An antibody Fv against a DUF3019 domain-containing protein

The target is a DUF3019 domain-containing protein from Colwelliaceae, possibly shown here as a single domain of it. The binder is an antibody Fv, a heavy and a light variable domain.

Target sequence: MFSKWDIGVVLLTYGFFSTFTVSAQQQPATIMLSTNLSAMPAKCITLTQGRQCFASVTLRWQAPVKGNYCIYQEGKKQALDCWYNQQQNTTTFEFESSKSLQYKLVAYDQDQVIAHALIEVSWVHEASPRKRRWRLF

Starting Fv: VH: EVQLQESGAELVRPGTSVKMSCKAAGYTSPFYVIGWVKQRPGHGLEWIGDIMPEFGKTNYNEKFKGKATLTADTSSSTAYMQLSSLTSEDSALYYCARSSVVVKDNDDYWGQGTLVTVSA VL: DIVMTQSPASLSASVGETVTITCRASENIDSDLTWYQQKQGKSPQLLVYNANKLAEGVPSRFSGSGSGTQFSLKINSLQPEDFGSYYCQHINRYPLTFGTGTKLEIK

The predicted pose of the binder on its target:
């Protein structure tokens, strides 16, 4: 289900974005939406190392231009969510993992990862390793 | 039940090509793929590849690169698969299927299959 | 490529019985497993996605389980309309290979 994206034309468009800082000398800098992907909560705490951690997580994203955007868990073919002709949005899902997982925001038409977020899994107690049995000899 | 409409059965000679079609209902989101699946008796189901019609993006099973070519015409909501250099091993039932690229939108629609028979 | 192996290859069971079909992946696929039912002469139909979530309209007597490399499809209280072939497929990464298939015959 992953497809190749054509990014050649898109790169020329984004490359132009960096070249026009000169024209704004007399006006205050206009704040455009920055590129961002964030998770709330960004940490999931389980009782014991190696157990599945469960949380309802909201991912929030924004981008400087309207476009087609998707959020993927790193290494997954299917998108968690996608938006047509949007500049910002949120998605809420039920996180379930024993490991920290990374998520990426992708500008879909350019096949370009533009932001990352981490949901960290931590624990209160370490997994109980098999203890060395005491031996008489 | 919504189904995709595939083109009719084909009886063709070895060494030729065949092009089949899969007409899908219009979708308001561009985030879907049309996948193609081969089925022969005794061989189960084989994934050939998929295409995102709105973006023209394709993925092929390496086994079918050079054999299958996937295209789409968004104005008619139709995806196509062409099979080239046909042999008797290409005789099979070929399905198209539409799926969302988004895990939350769990829709999955299949065509009725196109039977291809390659006969000397 | 990830090889998907189903067991058993064929199975006969009576109406009312409970059956379990297994699917093994040669590599970790997390929960990116789909189950299809294909009745004789028909297209495949989605039963289970994400390993354990039932598709719309699928009876609750079907259930999926597993993660990683070991997966199961369970059919409780088997009905006459349940006979046919069952396929797993992973969607973790390309190519999206299918399992070897399981033919279920009602006896």
């Amino acid at each position: 289900m992953f497809s190749k994206w054509d990014i050649g034309v898109v790169l020329l468009t984004y490359g132009f974005f960096s070249t026009f800082t000169v024209s704004a000398q007399q006006q205050p800098a206009t704040i455009m939406l920055s590129t961002n992907l964030s998770a709330m909560p960004a940490k999931c705490i389980t009782l014991t190392q190696g157990r599945q951690c469960f949380a309802s997580v909201t991912l929030r994203w924004q981008a400087p231009v309207k476009g087609n955007y998707c959020i993927y868990q790193e290494g997954k073919k299917q998108a968690l969510d996608c938006w047509y002709n949007q500049q910002q949005n949120t998605t809420t899902f039920e996180f379930e993992s024993s490991k920290s997982l990374q998520y990426k925001l992708v500008a879909y038409d350019q096949d370009q990862v533009i932001a990352h977020a981490l949901i960290e899994v931590s624990w209160v107690h370490e997994a109980s390793p098999r203890k060395r049995r005491w031996r008489l000899f | 039940e919504v189904q995709l409409q595939e083109s009719g059965a084909e009886l063709v000679r070895p060494g030729t090509s065949v092009k089949m079609s899969c007409k899908a209902a219009g979708y308001t989101s561009p985030f879907y793929v049309i996948g193609w699946v081969k089925q022969r008796p005794g061989h189960g189901l084989e994934w050939i590849g998929d295409i995102m019609p709105e973006f023209g993006k394709t993925n092929y099973n390496e086994k079918f690169k050079g054999k299958a070519t996937l295209t789409a015409d968004t104005s008619s909501s139709t995806a196509y698969m062409q099979l080239s250099s046909l042999t008797s091993e290409d005789s099979a039932l070929y399905y198209c299927a539409r799926s969302s690229v988004v895990v939350k939108d769990n829709d999955d629609y299949w065509g009725q299959g196109t039977l291809v028979t390659v006969s000397a | 490529d990830i090889v998907m192996t189903q067991s058993p290859a064929s199975l006969s069971a009576s109406v009312g019985e409970t059956v379990t079909i297994t699917c093994r992946a040669s590599e970790n696929i997390d929960s990116d497993l789909t189950w299809y039912q294909q009745k004789q002469g028909k297209s495949p139909q989605l039963l289970v996605y994400n390993a354990n979530k039932l598709a719309e309209g699928v009876p609750s007597r079907f259930s999926g389980s597993g993660s990683g490399t070991q997966f199961s499809l369970k059919i409780n209280s088997l009905q006459p309309e349940d006979f046919g072939s069952y396929y797993c497929q992973h969607i973790n990464r390309y190519p999206l290979t299918f399992g070897t298939g399981t033919k279920l015959e009602i006896k």

Residues are numbered sequentially along each chain as shown, not by an antibody numbering scheme. Antibody residues are marked heavy or light, and target residues are named as the target's.

In the starting model, the heavy chain did most of the work. In its first loop, heavy F31 sat among the target's N68, C70, C82, W83, Y84 and Y108, with heavy P30 beside it against the target's Y84. In the second loop, heavy M52 and F55 rested on the target's Y108. The third loop ran along a target strand: heavy V101 and V103 paired backbone to backbone with the target's A79, heavy V102 lay against D81 and C82, and heavy K104 formed a salt bridge with D81. The light chain covered a neighboring target loop, where light D30 and D32 met the positive charge of the target's K76, light I91 touched Q78, and light Y94 and L96 lay on K77.

Each round below made one or two swaps in the incumbent, the best design so far, and compared the result with it. The structures and the binding effects are all computed; plausible as they may be, none has been measured.

The first round combined heavy F55Y with light I91T. The new design was superior by the score, and both swaps were carried forward. Heavy F55 had rested on the target's Y108, while Y55 lay against D109 and D111. Light T91 made only light contact with K77 and Q78, but neighboring light N92 gained a backbone pairing with K77. Heavy V103 lost its contact with L80. One likely reason is that tyrosine's polar hydroxyl suits an acidic neighborhood better than phenylalanine does, though the pair cannot be split from this result.

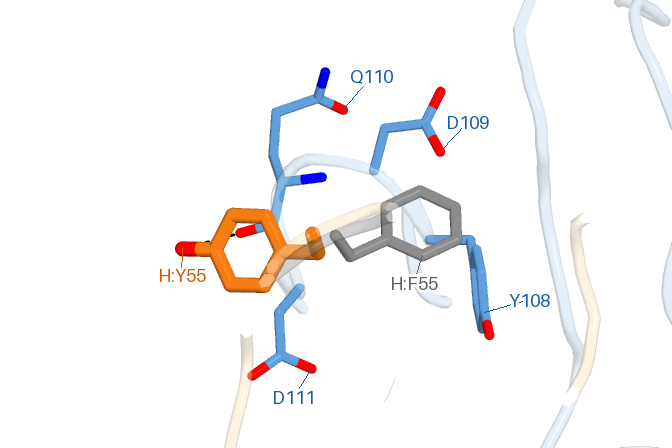
Heavy F55Y, with the old side chain in gray, the new one in orange and the target's Y108, D109, Q110 and D111 in blue. Here and below, any dashes link polar atoms that lie close in one sampled model; some don't hold up in repeat predictions, and the text doesn't count them.

The next round paired heavy V102T with light N92P. The model rated this double swap less likely to bind, so the incumbent stayed. Heavy T102 still reached D81 and C82 on the target and added A79, and heavy K104 gained contact with D81. Light P92, however, lost the backbone pairing with the target's K77. That loss may explain the result, since proline is poorly suited to backbone hydrogen bonding, but the threonine could also have contributed.

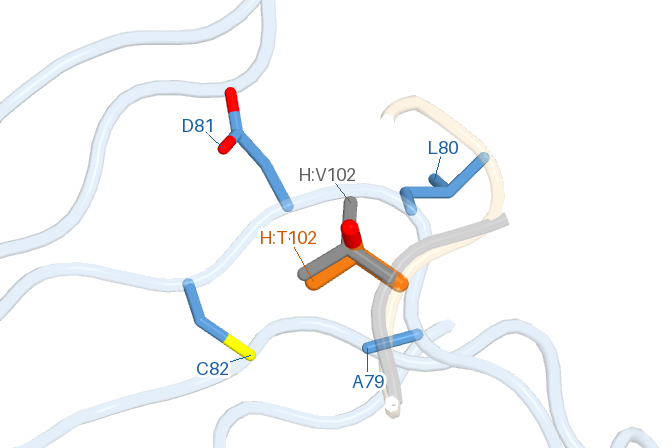
Heavy V102T, drawn with the target's A79, L80, D81 and C82.

Heavy S100P was tried alone, in the third heavy loop. It was predicted to destabilize the complex strongly, and it was dropped. The backbone of S100 had made a hydrogen bond to the target's Q78; with proline there, the model could not place the antibody with any confidence. Proline's rigid ring probably disturbed a loop whose backbone is part of the interface.

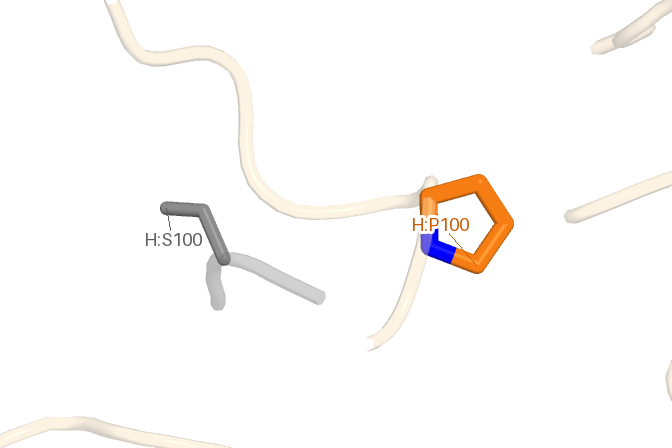
Heavy S100P, with the variant laid onto the earlier design's pose.

Another round joined heavy Y32I and heavy Y55F. Predicted affinity was lower, and the incumbent was kept. Heavy Y32 had touched the target's Y108 only lightly, and I32 had no lasting contact. Heavy F55 lost the contacts of Y55 with D109 and D111. Further off, the salt bridges from heavy K57 to D111 and from light D30 to K76 disappeared, as did the backbone pairing of light N92 with K77. Both swaps removed a polar hydroxyl, a plausible cause, but the two effects cannot be separated here.

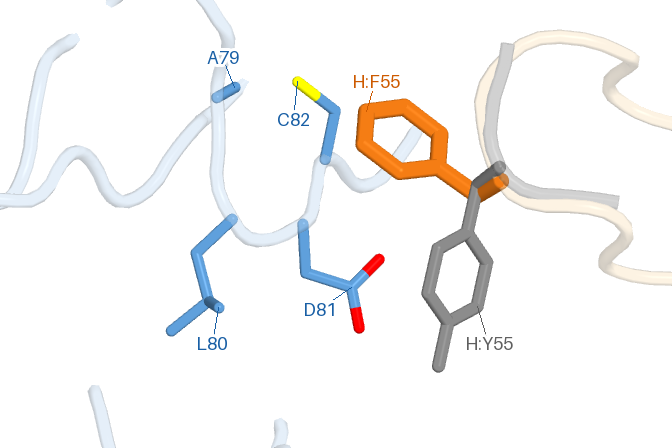
Heavy Y55F from the double swap with Y32I, drawn with the target's A79, L80, D81 and C82.

Heavy V33T was a single swap at the end of the first heavy loop. By the model it was more likely to bind, and it joined the incumbent. Valine and threonine are close in size, and both made the same light contact with the target's K77. The contacts therefore do not explain the gain.

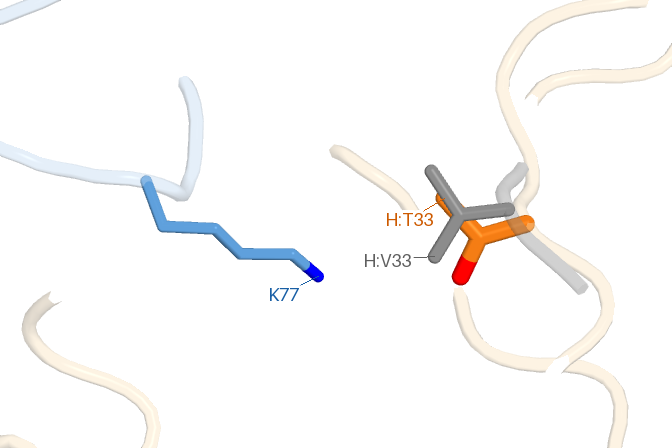
Heavy V33T, drawn with the target's K77.

Heavy V103D put an acid in the middle of the third heavy loop. The score placed it below the incumbent, which stayed as it was. On paper nothing was lost: D103 still lay against the target's Q78 and kept the backbone pairing with A79. The contacts leave the result open, though a charged side chain may simply be less at ease than valine in a spot used for packing.

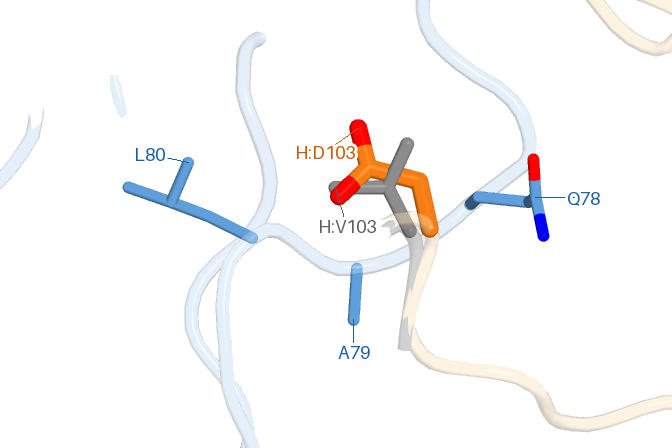
Heavy V103D, drawn with the target's Q78, A79 and L80.

Heavy E54D and heavy Y55D were made together in the second heavy loop. This pair was inferior by the score and was not kept. Heavy E54 already held a negative charge near the target's D109, and D54 did the same. Heavy D55 replaced tyrosine's contacts with D109 and D111 with a second negative charge, close to D111. Repulsion between like charges is the likely reason.

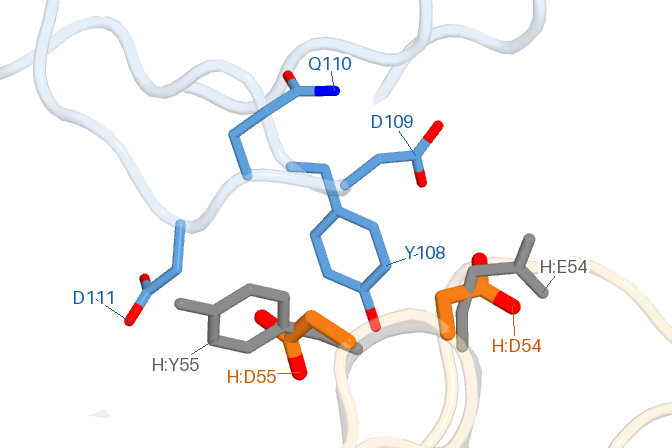
Heavy Y55D and E54D, drawn with the target's Y108, D109, Q110 and D111.

Heavy Y55F then appeared by itself. The model predicted a large loss of affinity, and Y55 remained. Phenylalanine returned to the target's Y108, where the starting residue had rested, and gave up D109 and D111. Because only the hydroxyl differs between the two side chains, this round ties the loss to that group, and probably to its fit with the acidic surroundings.

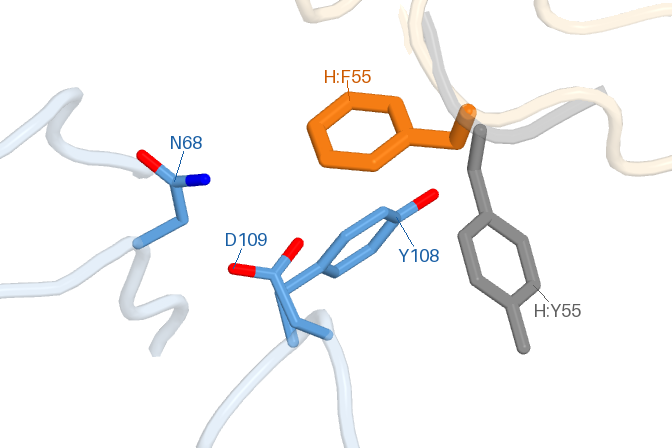
Heavy Y55F, drawn with the target's N68, Y108 and D109.

Heavy P30Q and heavy F31L changed two neighbors in the first heavy loop. The pair was far less likely to bind, by the model, and was discarded. Heavy P30 had rested on the target's Y84 and made a backbone hydrogen bond to Y108; Q30 held neither. Heavy F31 had touched six target residues, and L31 kept only C82 and Y108. Heavy Y55 gained a hydrogen bond to N68 but lost D109, and heavy V101 lost Y108. Leucine is smaller than phenylalanine and not aromatic, so it probably filled the pocket poorly, but the share due to Q30 is unknown.

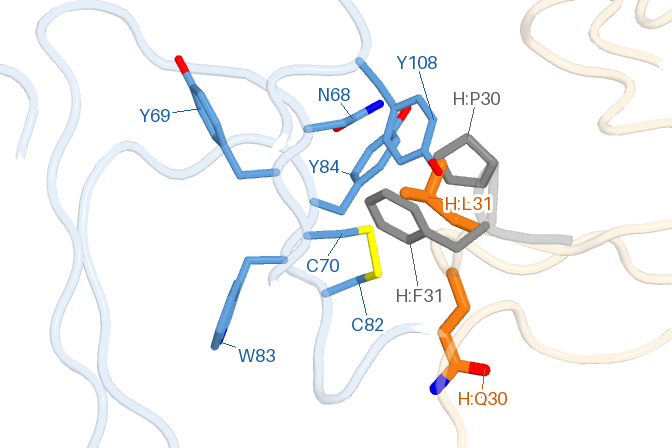
Heavy F31L and P30Q, drawn with the target's N68, Y69, C70, C82, W83, Y84 and Y108.

Heavy V101W placed a large aromatic side chain in the third heavy loop. It was predicted to destabilize the complex by a wide margin, and the incumbent stood. The backbone pairing with the target's A79 survived, as did contact with Y108, while Y72 was exchanged for C70 and C82. More contacts did not help; tryptophan is probably too bulky for this site.

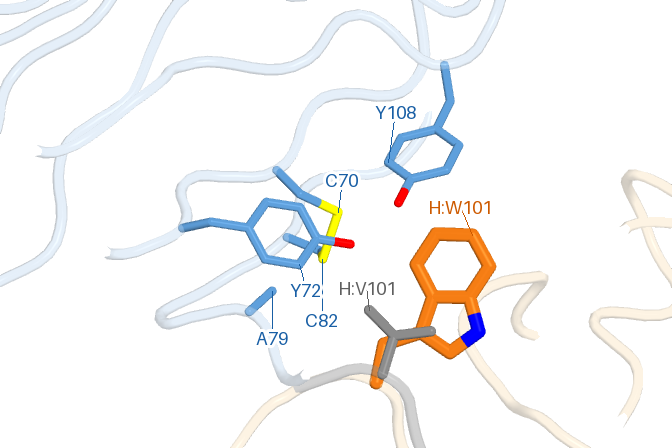
Heavy V101W, drawn with the target's C70, Y72, A79, C82 and Y108.

Heavy V101M tested a longer, flexible side chain at the same position. Predicted affinity was lower again, this time by a plain rather than a large margin, and V101 was retained. Methionine kept the pairing with A79 and the contact with Y108 but lost Y72, while heavy V103 regained L80. As with tryptophan, the extra size seems the likeliest fault.

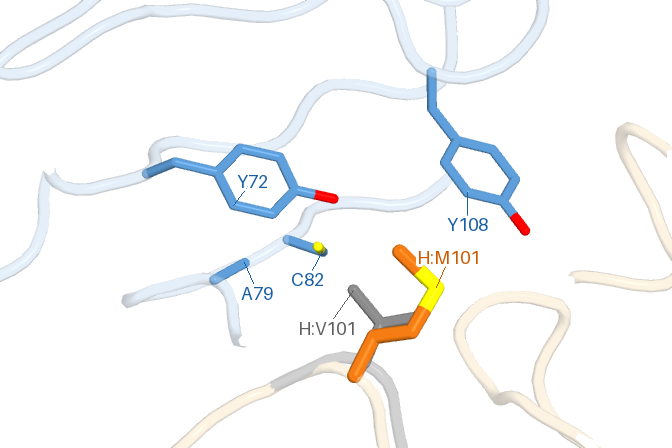
Heavy V101M, drawn with the target's Y72, A79, C82 and Y108.

Heavy E54G and heavy Y55N were swapped together. The pair was predicted to stabilize the complex, and both changes entered the incumbent. Heavy G54 took away the negative charge that had sat near the target's D109, leaving only a light touch. Heavy N55 stayed against D109, and its side chain formed a hydrogen bond to the backbone of Y108. Light N92 also came to rest on K76. Less charge repulsion and a neutral, polar residue at 55 are both reasonable explanations, and this round does not divide the credit.

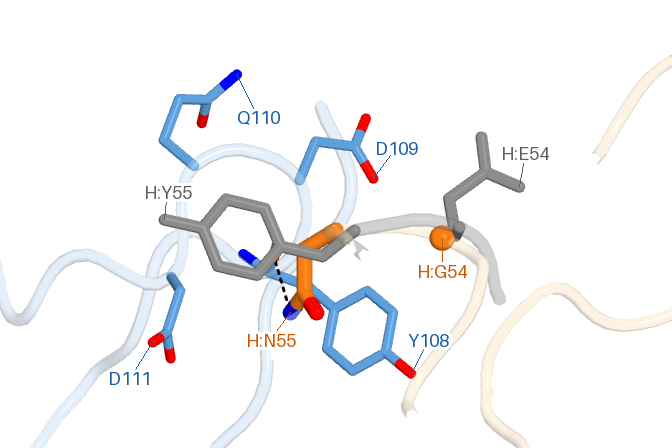
Heavy Y55N and E54G, drawn with the target's Y108, D109, Q110 and D111.

Heavy Y32E came together with heavy V102R. The result was inferior by the score, and neither swap was kept. Heavy R102 stayed against the target's D81 and C82 and even formed a salt bridge with D81, while E32 touched Y108 as lightly as Y32 had. Elsewhere, the backbone hydrogen bond from heavy S100 to Q78 was lost, along with the contact of light N92 with K76. One new salt bridge may not have repaid those losses.

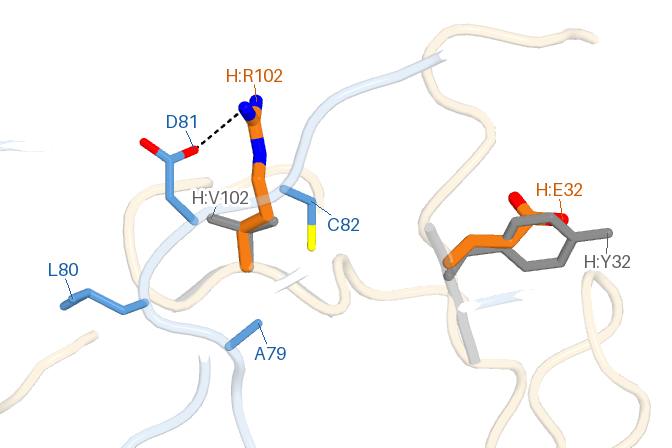
Heavy V102R and Y32E, drawn with the target's A79, L80, D81 and C82.

Heavy V102F was joined by light D32H. By the model this version was much less likely to bind, and the incumbent was unchanged. Heavy F102 added A79 to its contacts with D81 and C82, and heavy V103 reached L80. Light H32 still touched the target's K76 but no longer formed a salt bridge with it, although light N92 gained a hydrogen bond there. The backbone bond from heavy S100 to Q78 was lost too. Giving up a negative charge beside a lysine is a likely part of the cost, but the phenylalanine may share the blame.

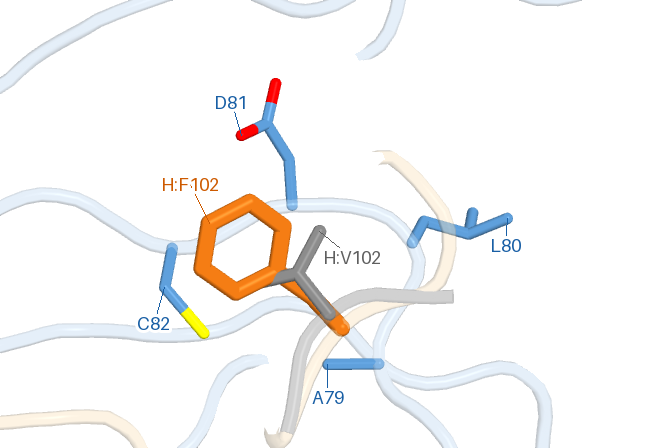
Heavy V102F from the double swap with light D32H, drawn with the target's A79, L80, D81 and C82.

Heavy P53V and heavy N55F altered the second heavy loop. Predicted affinity fell sharply, and the swaps were rejected. Heavy P53 had no lasting contact to lose, but N55 had its hydrogen bond to the backbone of the target's Y108 and its place against D109. The model could not position the variant reliably. Phenylalanine cannot make that side-chain hydrogen bond, which probably mattered, though the part played by V53 is unclear.

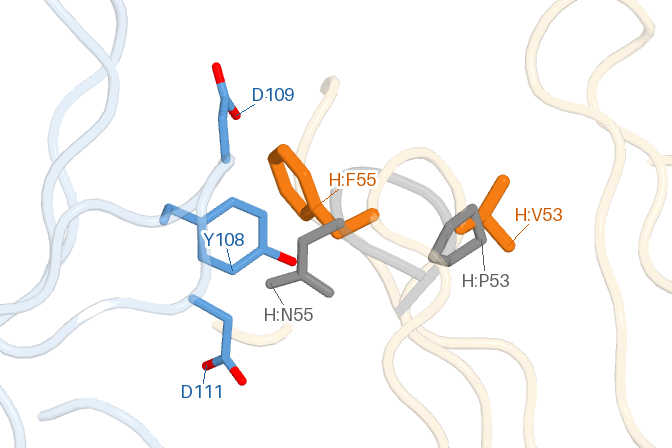
Heavy N55F and P53V, with the variant laid onto the earlier design's pose and the target's Y108, D109 and D111 drawn.

Light N92L was a single swap in the third light loop. The score could not meaningfully separate it from the incumbent, so N92 was kept. Leucine preserved both the contact with the target's K76 and the backbone pairing with K77. The side chain's polarity therefore seems to matter little here.

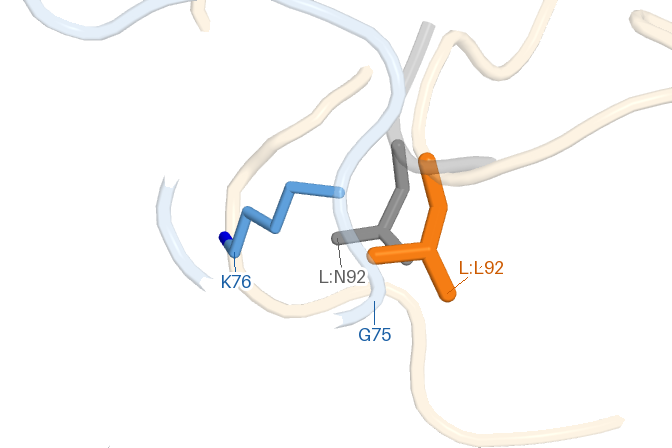
Light N92L, drawn with the target's G75 and K76.

The best design overall was thus the one carrying heavy V33T, E54G and N55 (originally F55), with light T91 (originally I91). By the model it is far more likely to bind than the starting Fv.

Final Fv: VH: EVQLQESGAELVRPGTSVKMSCKAAGYTSPFYTIGWVKQRPGHGLEWIGDIMPGNGKTNYNEKFKGKATLTADTSSSTAYMQLSSLTSEDSALYYCARSSVVVKDNDDYWGQGTLVTVSA VL: DIVMTQSPASLSASVGETVTITCRASENIDSDLTWYQQKQGKSPQLLVYNANKLAEGVPSRFSGSGSGTQFSLKINSLQPEDFGSYYCQHTNRYPLTFGTGTKLEIK

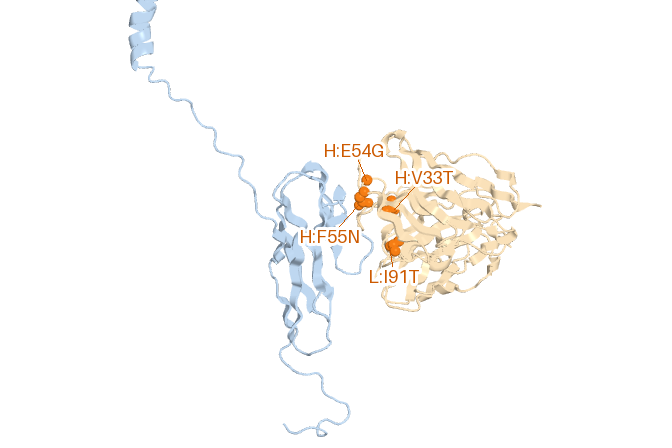
The whole final complex, with the target in pale blue, the binder in pale orange and the side chains that differ from the start as orange spheres.

Taken together, the predictions favor a binder that meets this target in three ways. Its first heavy loop should fill the pocket around the target's C70, C82, W83, Y84 and Y108 with a large aromatic residue, as heavy F31 does, next to P30; the case for each is shared, since they were only changed together. Its third heavy loop should keep its backbone against Q78 and A79. Proline at heavy 100 is best avoided, heavy 101 favors valine over the bulkier methionine or tryptophan, and heavy 103 favors valine over aspartate. Valine also remains the safest choice at heavy 102, although threonine, arginine and phenylalanine were only tried there alongside other swaps.

Around the target's D109 and D111, the second heavy loop should be polar but not negatively charged. At heavy 55, tyrosine was preferred to phenylalanine, and asparagine, together with G54, did better still, while aspartate fared worse in a pair. Heavy K57 offers a fitting positive charge to D111. On the light chain, D30 and D32 suit the target's K76, and replacing D32 with histidine was part of a poor pair. Light 92 tolerates asparagine or leucine, which both keep the backbone pairing with K77; proline lost it, in a pair that scored worse. The gain from threonine at heavy 33 is useful but unexplained, so it is better treated as an observation than as a rule.